# Fitting a nanobody to the MsrB domain of Treponema pallidum

A surface that mixes aromatic rings, charged side chains and exposed loop backbone poses a chemical problem: a binder must cover the nonpolar parts while compensating any polar groups it strips of water. Here that surface belonged to the MsrB domain of the peptide methionine sulfoxide reductase MsrB/MsrA from Treponema pallidum.

Target sequence: MLANLQHLSDIQYRVTQQSATETPFKNEFWNSYQPGFYLDVVSGELLFLSEDKFDSGCGWPSFSAPAYARAVIEKEDRTHNMLRTEVRSRNANSHLGHVFKDGPPERGGLRYCINSAALRFVAR

Starting nanobody (VHH): QVQLQESGGGLVQPGGSLRLSCAASGFTFSLFSMYWVRQAPEKGLEWVSTIYASDGSTYYKDSVKGRFTVSRDNAKNTLYLQMNSLKPEDAAQYYCAATYDEYHGERTYRGQGTQVTVSS

All structures and binding effects described here were computed, not measured. Each variant was compared with the baseline, the best design up to that point. Changes always refer to the binder, and target residues are labelled as such. Numbering is sequential along each chain and follows no antibody scheme.

## Thr99Ile

The starting design had no reliably modelled binding orientation, so Thr99 in CDR3 had no assignable partners. Isoleucine was predicted to make little difference. The orientation remained unresolved, and the change was set aside.

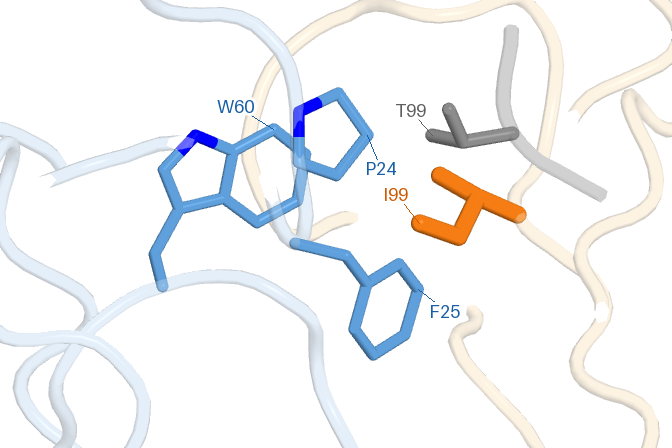
Thr99Ile is shown with target Pro24, Phe25 and Trp60, with the old side chain gray, the new one orange and target residues blue. Dashes in these pictures mark polar contacts in a single prediction; the description keeps to bonds found in a majority of the models.

## Tyr52Leu + Asp101Asn

Tyr52 in CDR2 and Asp101 in CDR3 likewise had no defined contacts. Replacing both was expected to enhance affinity greatly, and this variant became the baseline. A definite complex emerged, with Leu52 against target Pro24 and Phe25, while Asn101 had no consistent partner. A smaller hydrophobic side chain, the removal of a charge, or both may have helped.

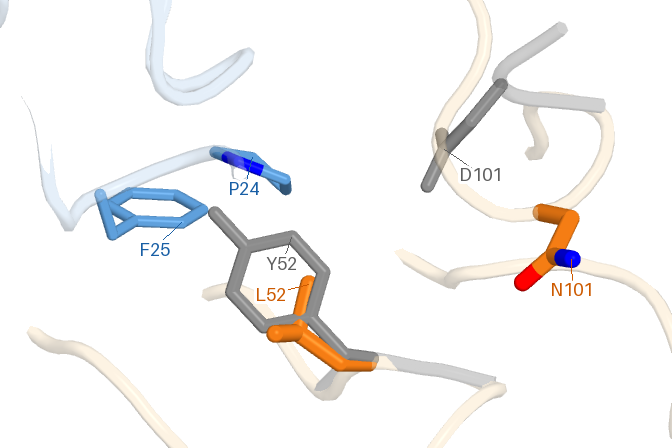
Tyr52Leu + Asp101Asn is shown with target Pro24 and Phe25, the old binder overlaid on the new pose.

## Tyr35Leu + Gly105Ser + Arg107Pro + Thr108Ser

Tyr35 in CDR1 lay against target Gly57 and Cys58. In CDR3, the Gly105 backbone hydrogen-bonded to target Arg111, and Thr108 had no stable contact. Arg107 hydrogen-bonded to target Ser56 and Asp102 but sat near the positive target Arg111.

The combination was predicted to be advantageous and was carried forward. Ser105 kept the backbone bond, Leu35 and Pro107 only grazed the target, and Ser108 stayed free. Binder Lys61 gained a salt bridge to target Asp55. Relief of repulsion between the arginines plausibly contributed, although no change was isolated.

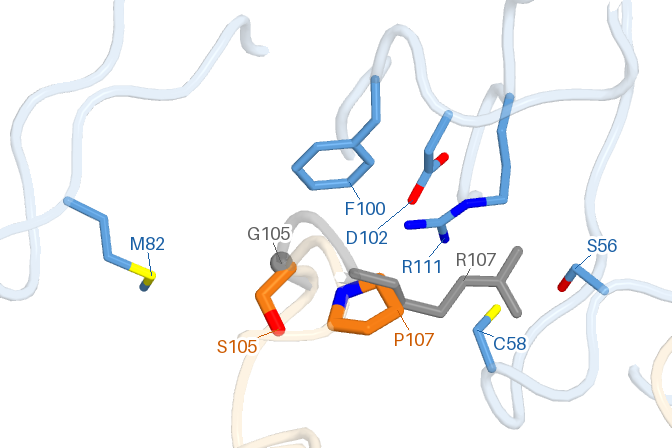
Arg107Pro and Gly105Ser appear with target Ser56, Cys58, Asp102 and Arg111.

## Leu35His + His104Lys

Leu35 brushed target Gly57. His104 in CDR3 filled a pocket of target Thr21, Trp60, His98, Phe100, Cys113 and Ile114, hydrogen-bonding to target His98, the target Cys113 backbone and, through its own backbone, target Arg84.

This pair was predicted to be severely damaging and was dropped. No dependable complex remained. Flexible, charged lysine probably suited the pocket poorly, though His35 may have shared the blame.

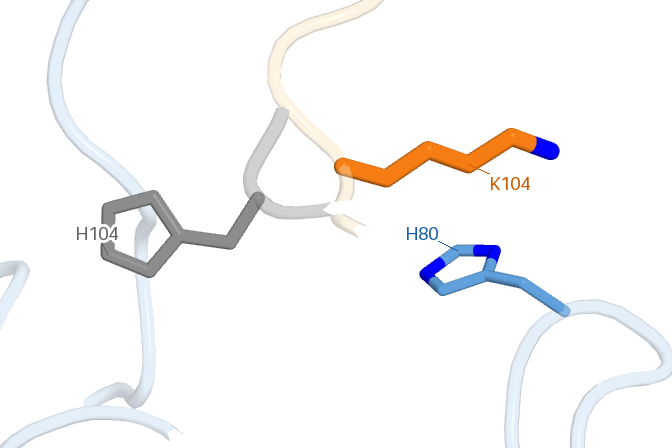
His104Lys is shown with target His80, the old binder overlaid on the new pose.

## Ser105Gly + Glu106Gly

Ser105 bonded through its backbone to target Arg111, while Glu106 rested on target Phe100 near the like-charged target Asp102. Two glycines were expected to reduce affinity slightly, so the baseline stood. Both made only glancing contacts, and the backbone bond and Lys61 salt bridge disappeared. Added flexibility may have outweighed packing gained elsewhere.

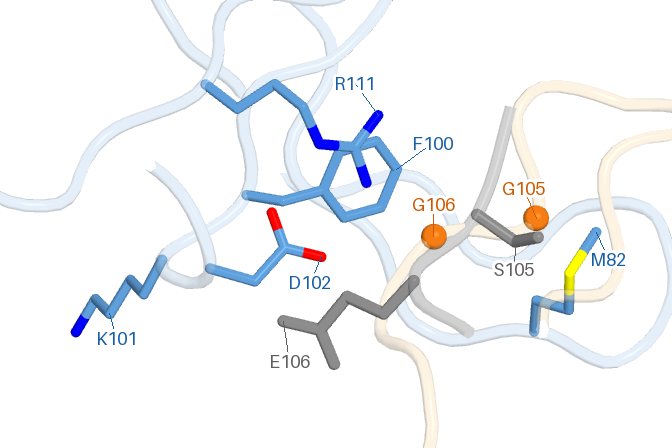
Ser105Gly + Glu106Gly appears with target Met82, Phe100, Asp102 and Arg111.

## Thr50Trp + Asn101Leu + His104Trp + Pro107Lys

Thr50 in CDR2 touched target Phe25, His104 occupied the pocket, and Asn101 and Pro107 made light contacts. The replacements were predicted to be highly damaging and were discarded. The binder could no longer be placed reliably, perhaps because the tryptophans needed more room than the site offered.

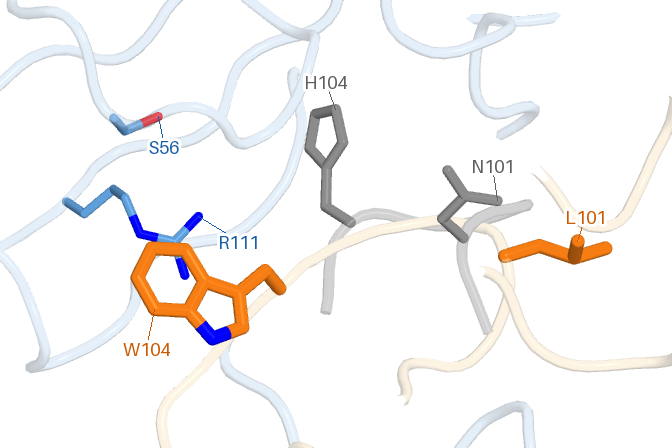
His104Trp and Asn101Leu are shown with target Ser56 and Arg111, the old binder overlaid on the new pose.

## Tyr59Trp + Tyr103His + His104Trp + Glu106Ile

Tyr59 in CDR2 covered target Phe25 and Trp30, and Tyr103 in CDR3 met target His80 and Met82. His104 and Glu106 both touched target Phe100. Changing all four was expected to reduce affinity sharply, and the baseline was retained. With no settled complex the cause was uncertain, although tryptophan at 104 was again a suspect.

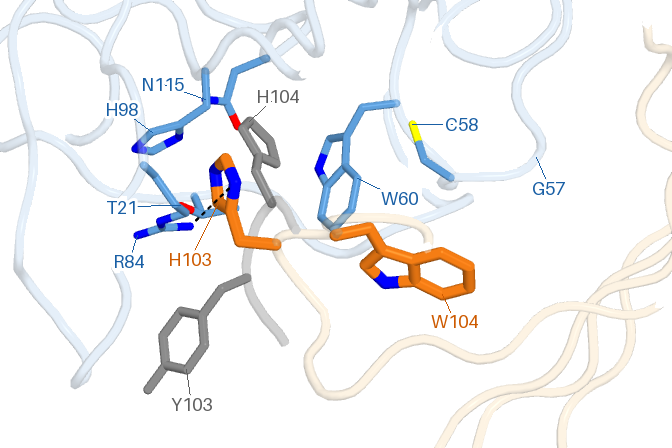
His104Trp and Tyr103His appear with target Thr21, Trp60, Arg84 and His98.

## Thr99Ile on the revised baseline

Thr99 had no persistent target contact in the current complex. This time isoleucine was predicted to be advantageous, and it was kept. It reached target Cys58, while Leu35 settled against target Gly57 and Asn101 against target Trp60. The added hydrocarbon apparently became useful only after other changes had positioned the loop.

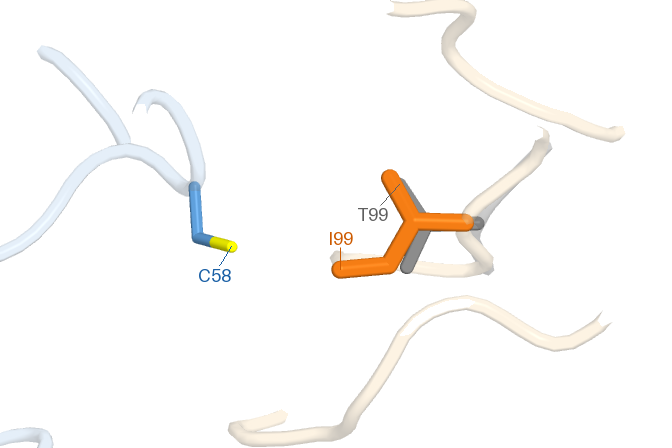
Thr99Ile is shown with target Cys58.

## Glu106Leu

Glu106 lay on target Phe100 with its charge near target Asp102. Leucine was predicted to be tolerated without benefit and was not adopted. It contacted both residues, but Leu35 lost its packing on target Gly57. Either the repulsion was mild or its removal was offset elsewhere.

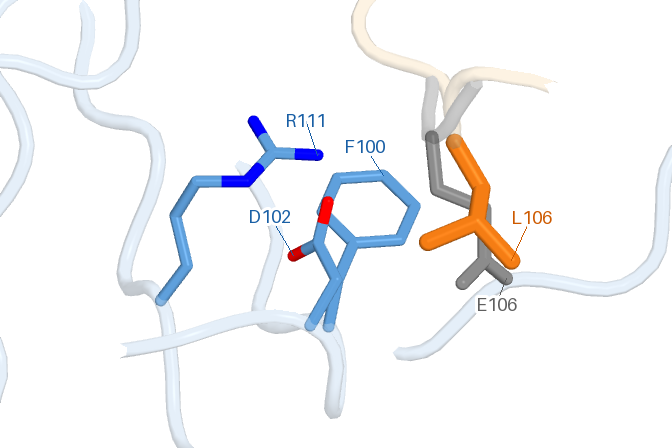
Glu106Leu appears with target Phe100, Asp102 and Arg111.

## Tyr103His

Tyr103 leaned on target His80 and Met82 and hydrogen-bonded to the former. Expected affinity was about the same with histidine, so tyrosine stayed. The smaller ring preserved the packing, while the hydrogen bond and the Lys61 salt bridge vanished, suggesting that neither was essential.

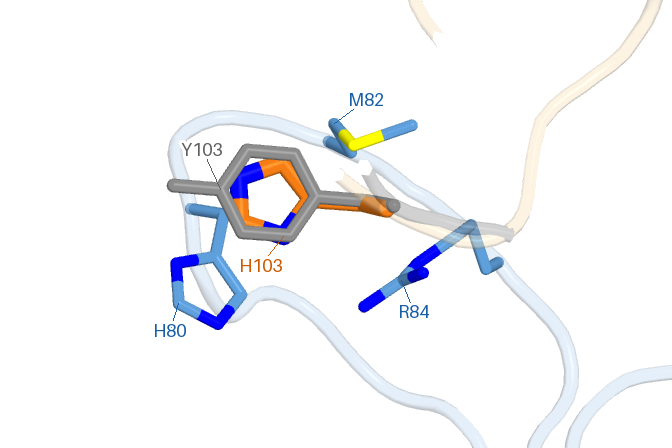
Tyr103His is shown with target His80, Met82 and Arg84.

## Ser105Leu

Ser105 engaged target Arg111 through its backbone. Leucine was expected to reduce affinity and was rejected. It kept that bond and reached target Met82, but Asn101 lost a hydrogen bond to the target Cys58 backbone, and Tyr103 lost its bond to target His80. The extra bulk may have displaced the loop.

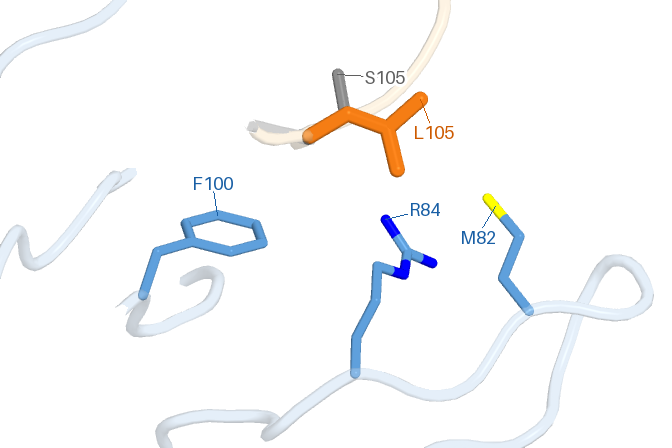
Ser105Leu appears with target Met82, Arg84 and Phe100.

## Thr50Tyr + Tyr59Leu + Asn101Leu + Glu106Lys

Thr50 and Asn101 hydrogen-bonded to the backbone of target Gly57 and Cys58, respectively. Tyr59 covered target Phe25 and Trp30, and Glu106 touched target Phe100. Predicted to be severely damaging, the set was not kept. No credible orientation survived, possibly because polar anchors and aromatic packing were disturbed together.

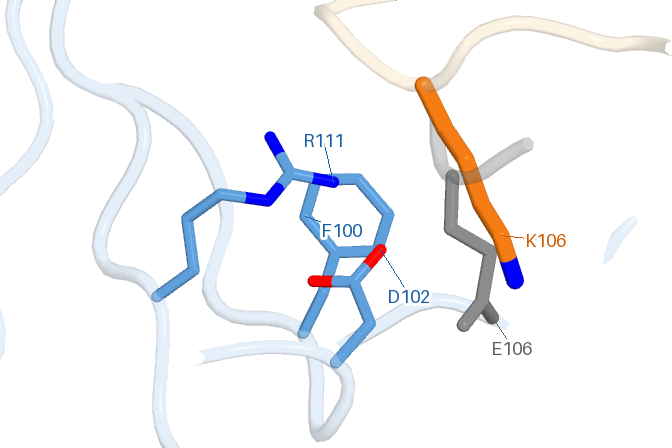
Glu106Lys is shown with target Phe100, Asp102 and Arg111.

## His104Ile

His104 supplied both packing and hydrogen bonds in the pocket. Isoleucine alone was expected to reduce affinity greatly, and histidine remained. Ile104 touched most of the same walls but missed target Ile114 and could not hydrogen-bond to target His98 or Cys113. Contacts with target Gly57 and Cys58 were also lost. The pocket seemed to need histidine's flat shape and polar nitrogens as well as its bulk.

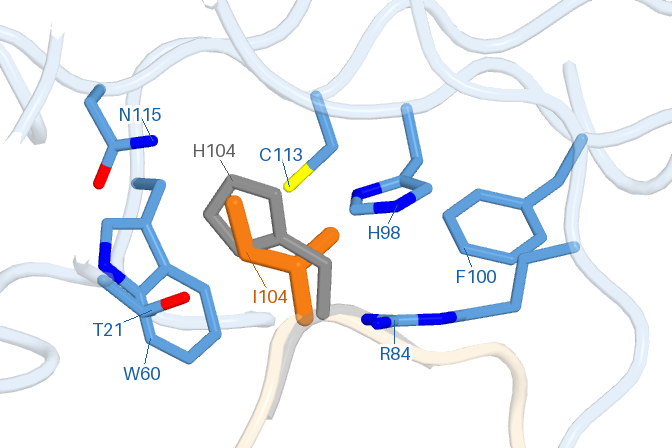
His104Ile appears with target Thr21, Trp60, His98, Phe100 and Cys113.

## Leu35His + Glu102Ser + His104Ile + Glu106Tyr

Leu35 contacted target Gly57, His104 the pocket, and Glu106 target Phe100, while binder Glu102 in CDR3 had no regular partner. This variant was predicted to be very damaging and was abandoned. It gave no trustworthy complex. Losing His104 was a likely cause, which the other changes may have compounded.

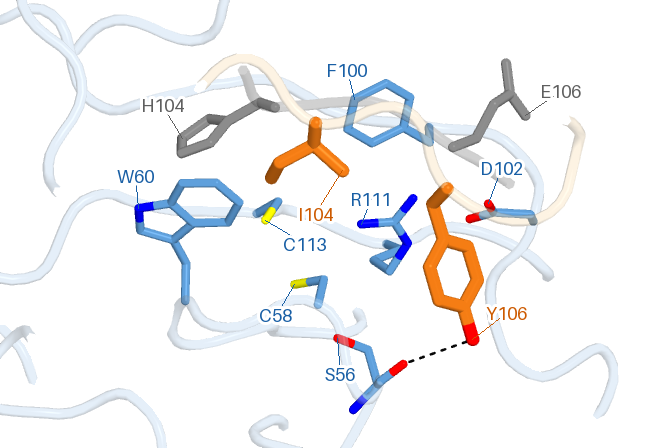
His104Ile and Glu106Tyr are shown with target Trp60, Phe100, Arg111 and Cys113.

## Tyr100Asn

Binder Tyr100 in CDR3 made no sustained contact with the target. Asparagine was expected to enhance affinity and joined the baseline. It had no stable partner either, but neighbouring Asn101 gained packing on target Pro24, while Tyr103 lost its hydrogen bond to target His80. These contacts did not clearly explain the gain.

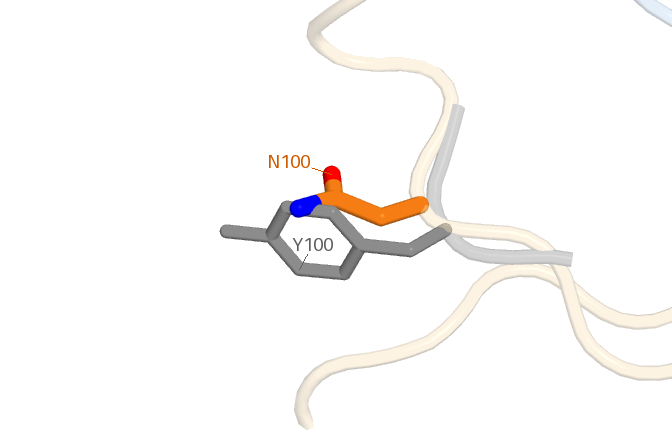
Tyr100Asn is shown with no target residue close enough to draw.

## Leu35Tyr + Ser105Gly + Pro107Lys + Ser108Thr

Leu35 and Pro107 now rested on target Gly57 and Cys58, respectively, Ser105 bonded to target Arg111, and Ser108 was free. The changes were predicted to be strongly damaging, leaving the baseline in place.

Gly105 kept the backbone bond, but Tyr35 disengaged. Lys107 hydrogen-bonded to target Ser56 and Asp102 while returning positive charge to the vicinity of target Arg111. His104 lost packing on target Phe100 and Ile114 and its bond to target Cys113. Repulsion and poorer seating in the pocket may have outweighed the new contacts.

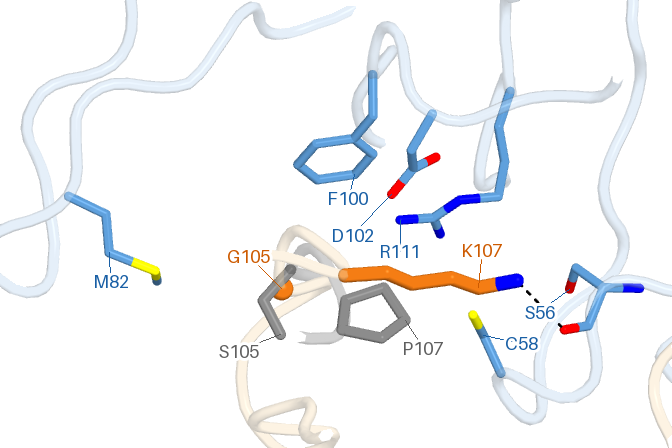
Pro107Lys and Ser105Gly appear with target Ser56, Cys58, Asp102 and Arg111.

## Tyr59Ile + Tyr103Trp + His104Leu + Ser105Tyr

Tyr59 lay on target Phe25 and Trp30, Tyr103 on target His80 and Met82, His104 in the pocket and Ser105 beside target Arg111. Replacing them was expected to reduce affinity drastically, and none of the changes was kept. The binding orientation became uncertain, consistent with the earlier costs of removing His104 and enlarging residue 105.

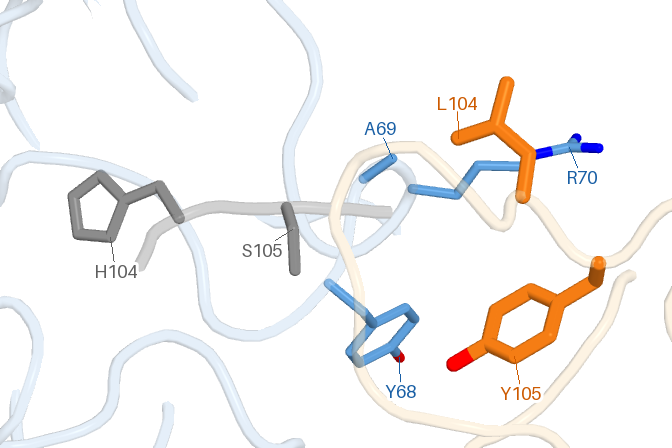
His104Leu and Ser105Tyr are shown with target Tyr68, Ala69 and Arg70, the old binder overlaid on the new pose.

## Ser33Asn + Leu35Tyr + Ser105Gly + Ser108Thr

Ser33 in CDR1 and Ser108 lacked stable partners, whereas Leu35 met target Gly57 and Ser105 bonded to target Arg111. The combination was predicted to be highly damaging and was set aside.

Asn33 and Tyr35 only skimmed the target, and Gly105 kept its backbone bond. Thr50 lost its bond to target Gly57, and Ile99 its packing on target Cys58. Because Pro107 remained, charge at that position could not explain this loss. Tyrosine may have fitted poorly at 35, but it was never tested alone.

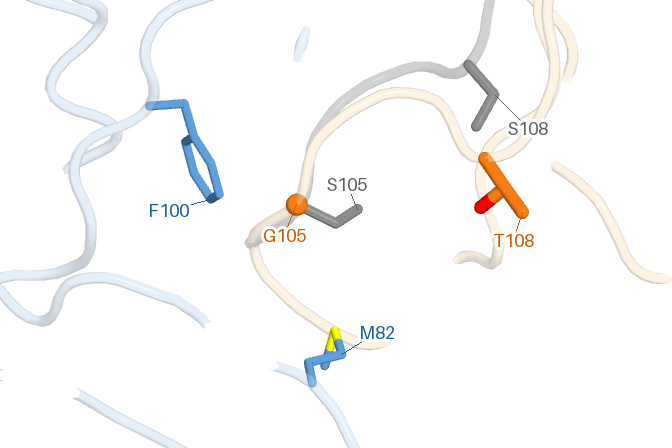
Ser105Gly and Ser108Thr appear with target Met82 and Phe100.

## Asn101Asp

Asn101 nestled against target Pro24 and Trp60 and hydrogen-bonded to the target Cys58 backbone. Restoring aspartate was expected to reduce affinity, so asparagine stayed. Asp101 retained only the contact with target Pro24, and His104 lost its bond to target His98. The two side chains are similar in size, so the likely difference lay in aspartate's charge and its lack of a hydrogen bond donor.

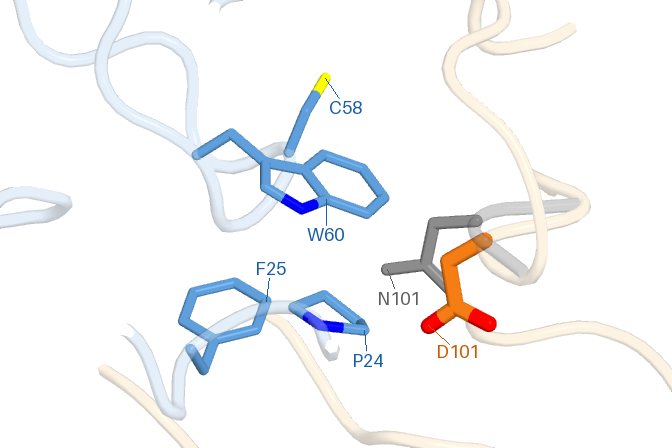
Asn101Asp is shown with target Pro24, Phe25, Cys58 and Trp60.

## The resulting design

The best design carried Tyr35Leu + Tyr52Leu + Thr99Ile + Tyr100Asn + Asp101Asn + Gly105Ser + Arg107Pro + Thr108Ser. Together these changes were expected to enhance affinity greatly over the start, and the interface was modelled with confidence.

Final sequence: QVQLQESGGGLVQPGGSLRLSCAASGFTFSLFSMLWVRQAPEKGLEWVSTILASDGSTYYKDSVKGRFTVSRDNAKNTLYLQMNSLKPEDAAQYYCAAINNEYHSEPSYRGQGTQVTVSS

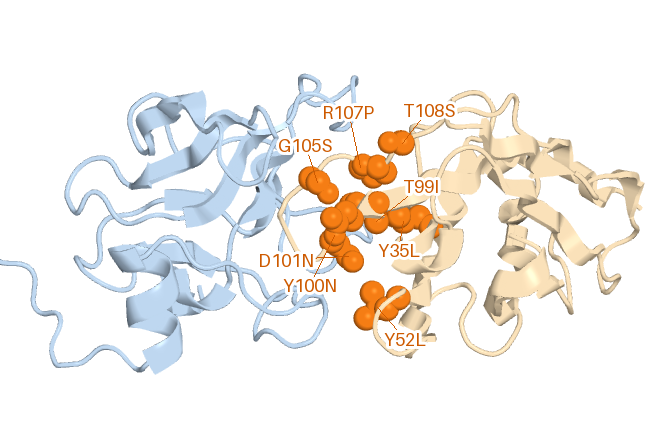
The final complex is shown with the target pale blue, the binder pale orange and side chains that differ from the start as orange spheres.

## What this target wants from a binder

Above all, the predictions favored histidine at binder position 104, packed in the pocket and hydrogen-bonded to target His98 and the target Cys113 backbone. Around it, they favored hydrophobic isoleucine at 99, a neutral amide at 101, a small residue such as serine at 105 and, for unclear reasons, asparagine at 100. Position 103 accepted either tyrosine or histidine against target His80 and Met82, and position 106 either glutamate or leucine against target Phe100.

The modelled interface also extended over target Phe25, Trp30 and the loop from Asp55 to Cys58. There the binder supplied aromatic Trp47 and Tyr59, nonpolar Leu35, Leu52 and Pro107, a hydrogen bond from Thr50 and a salt bridge from Lys61, although none of these positions was changed alone.

The predictions disfavored replacing His104, adding bulk at 105 and placing negative charge at 101. Less certainly, because the evidence came from combined changes, they also argued against tyrosine at 35 and positive charge at 107 beside target Arg111.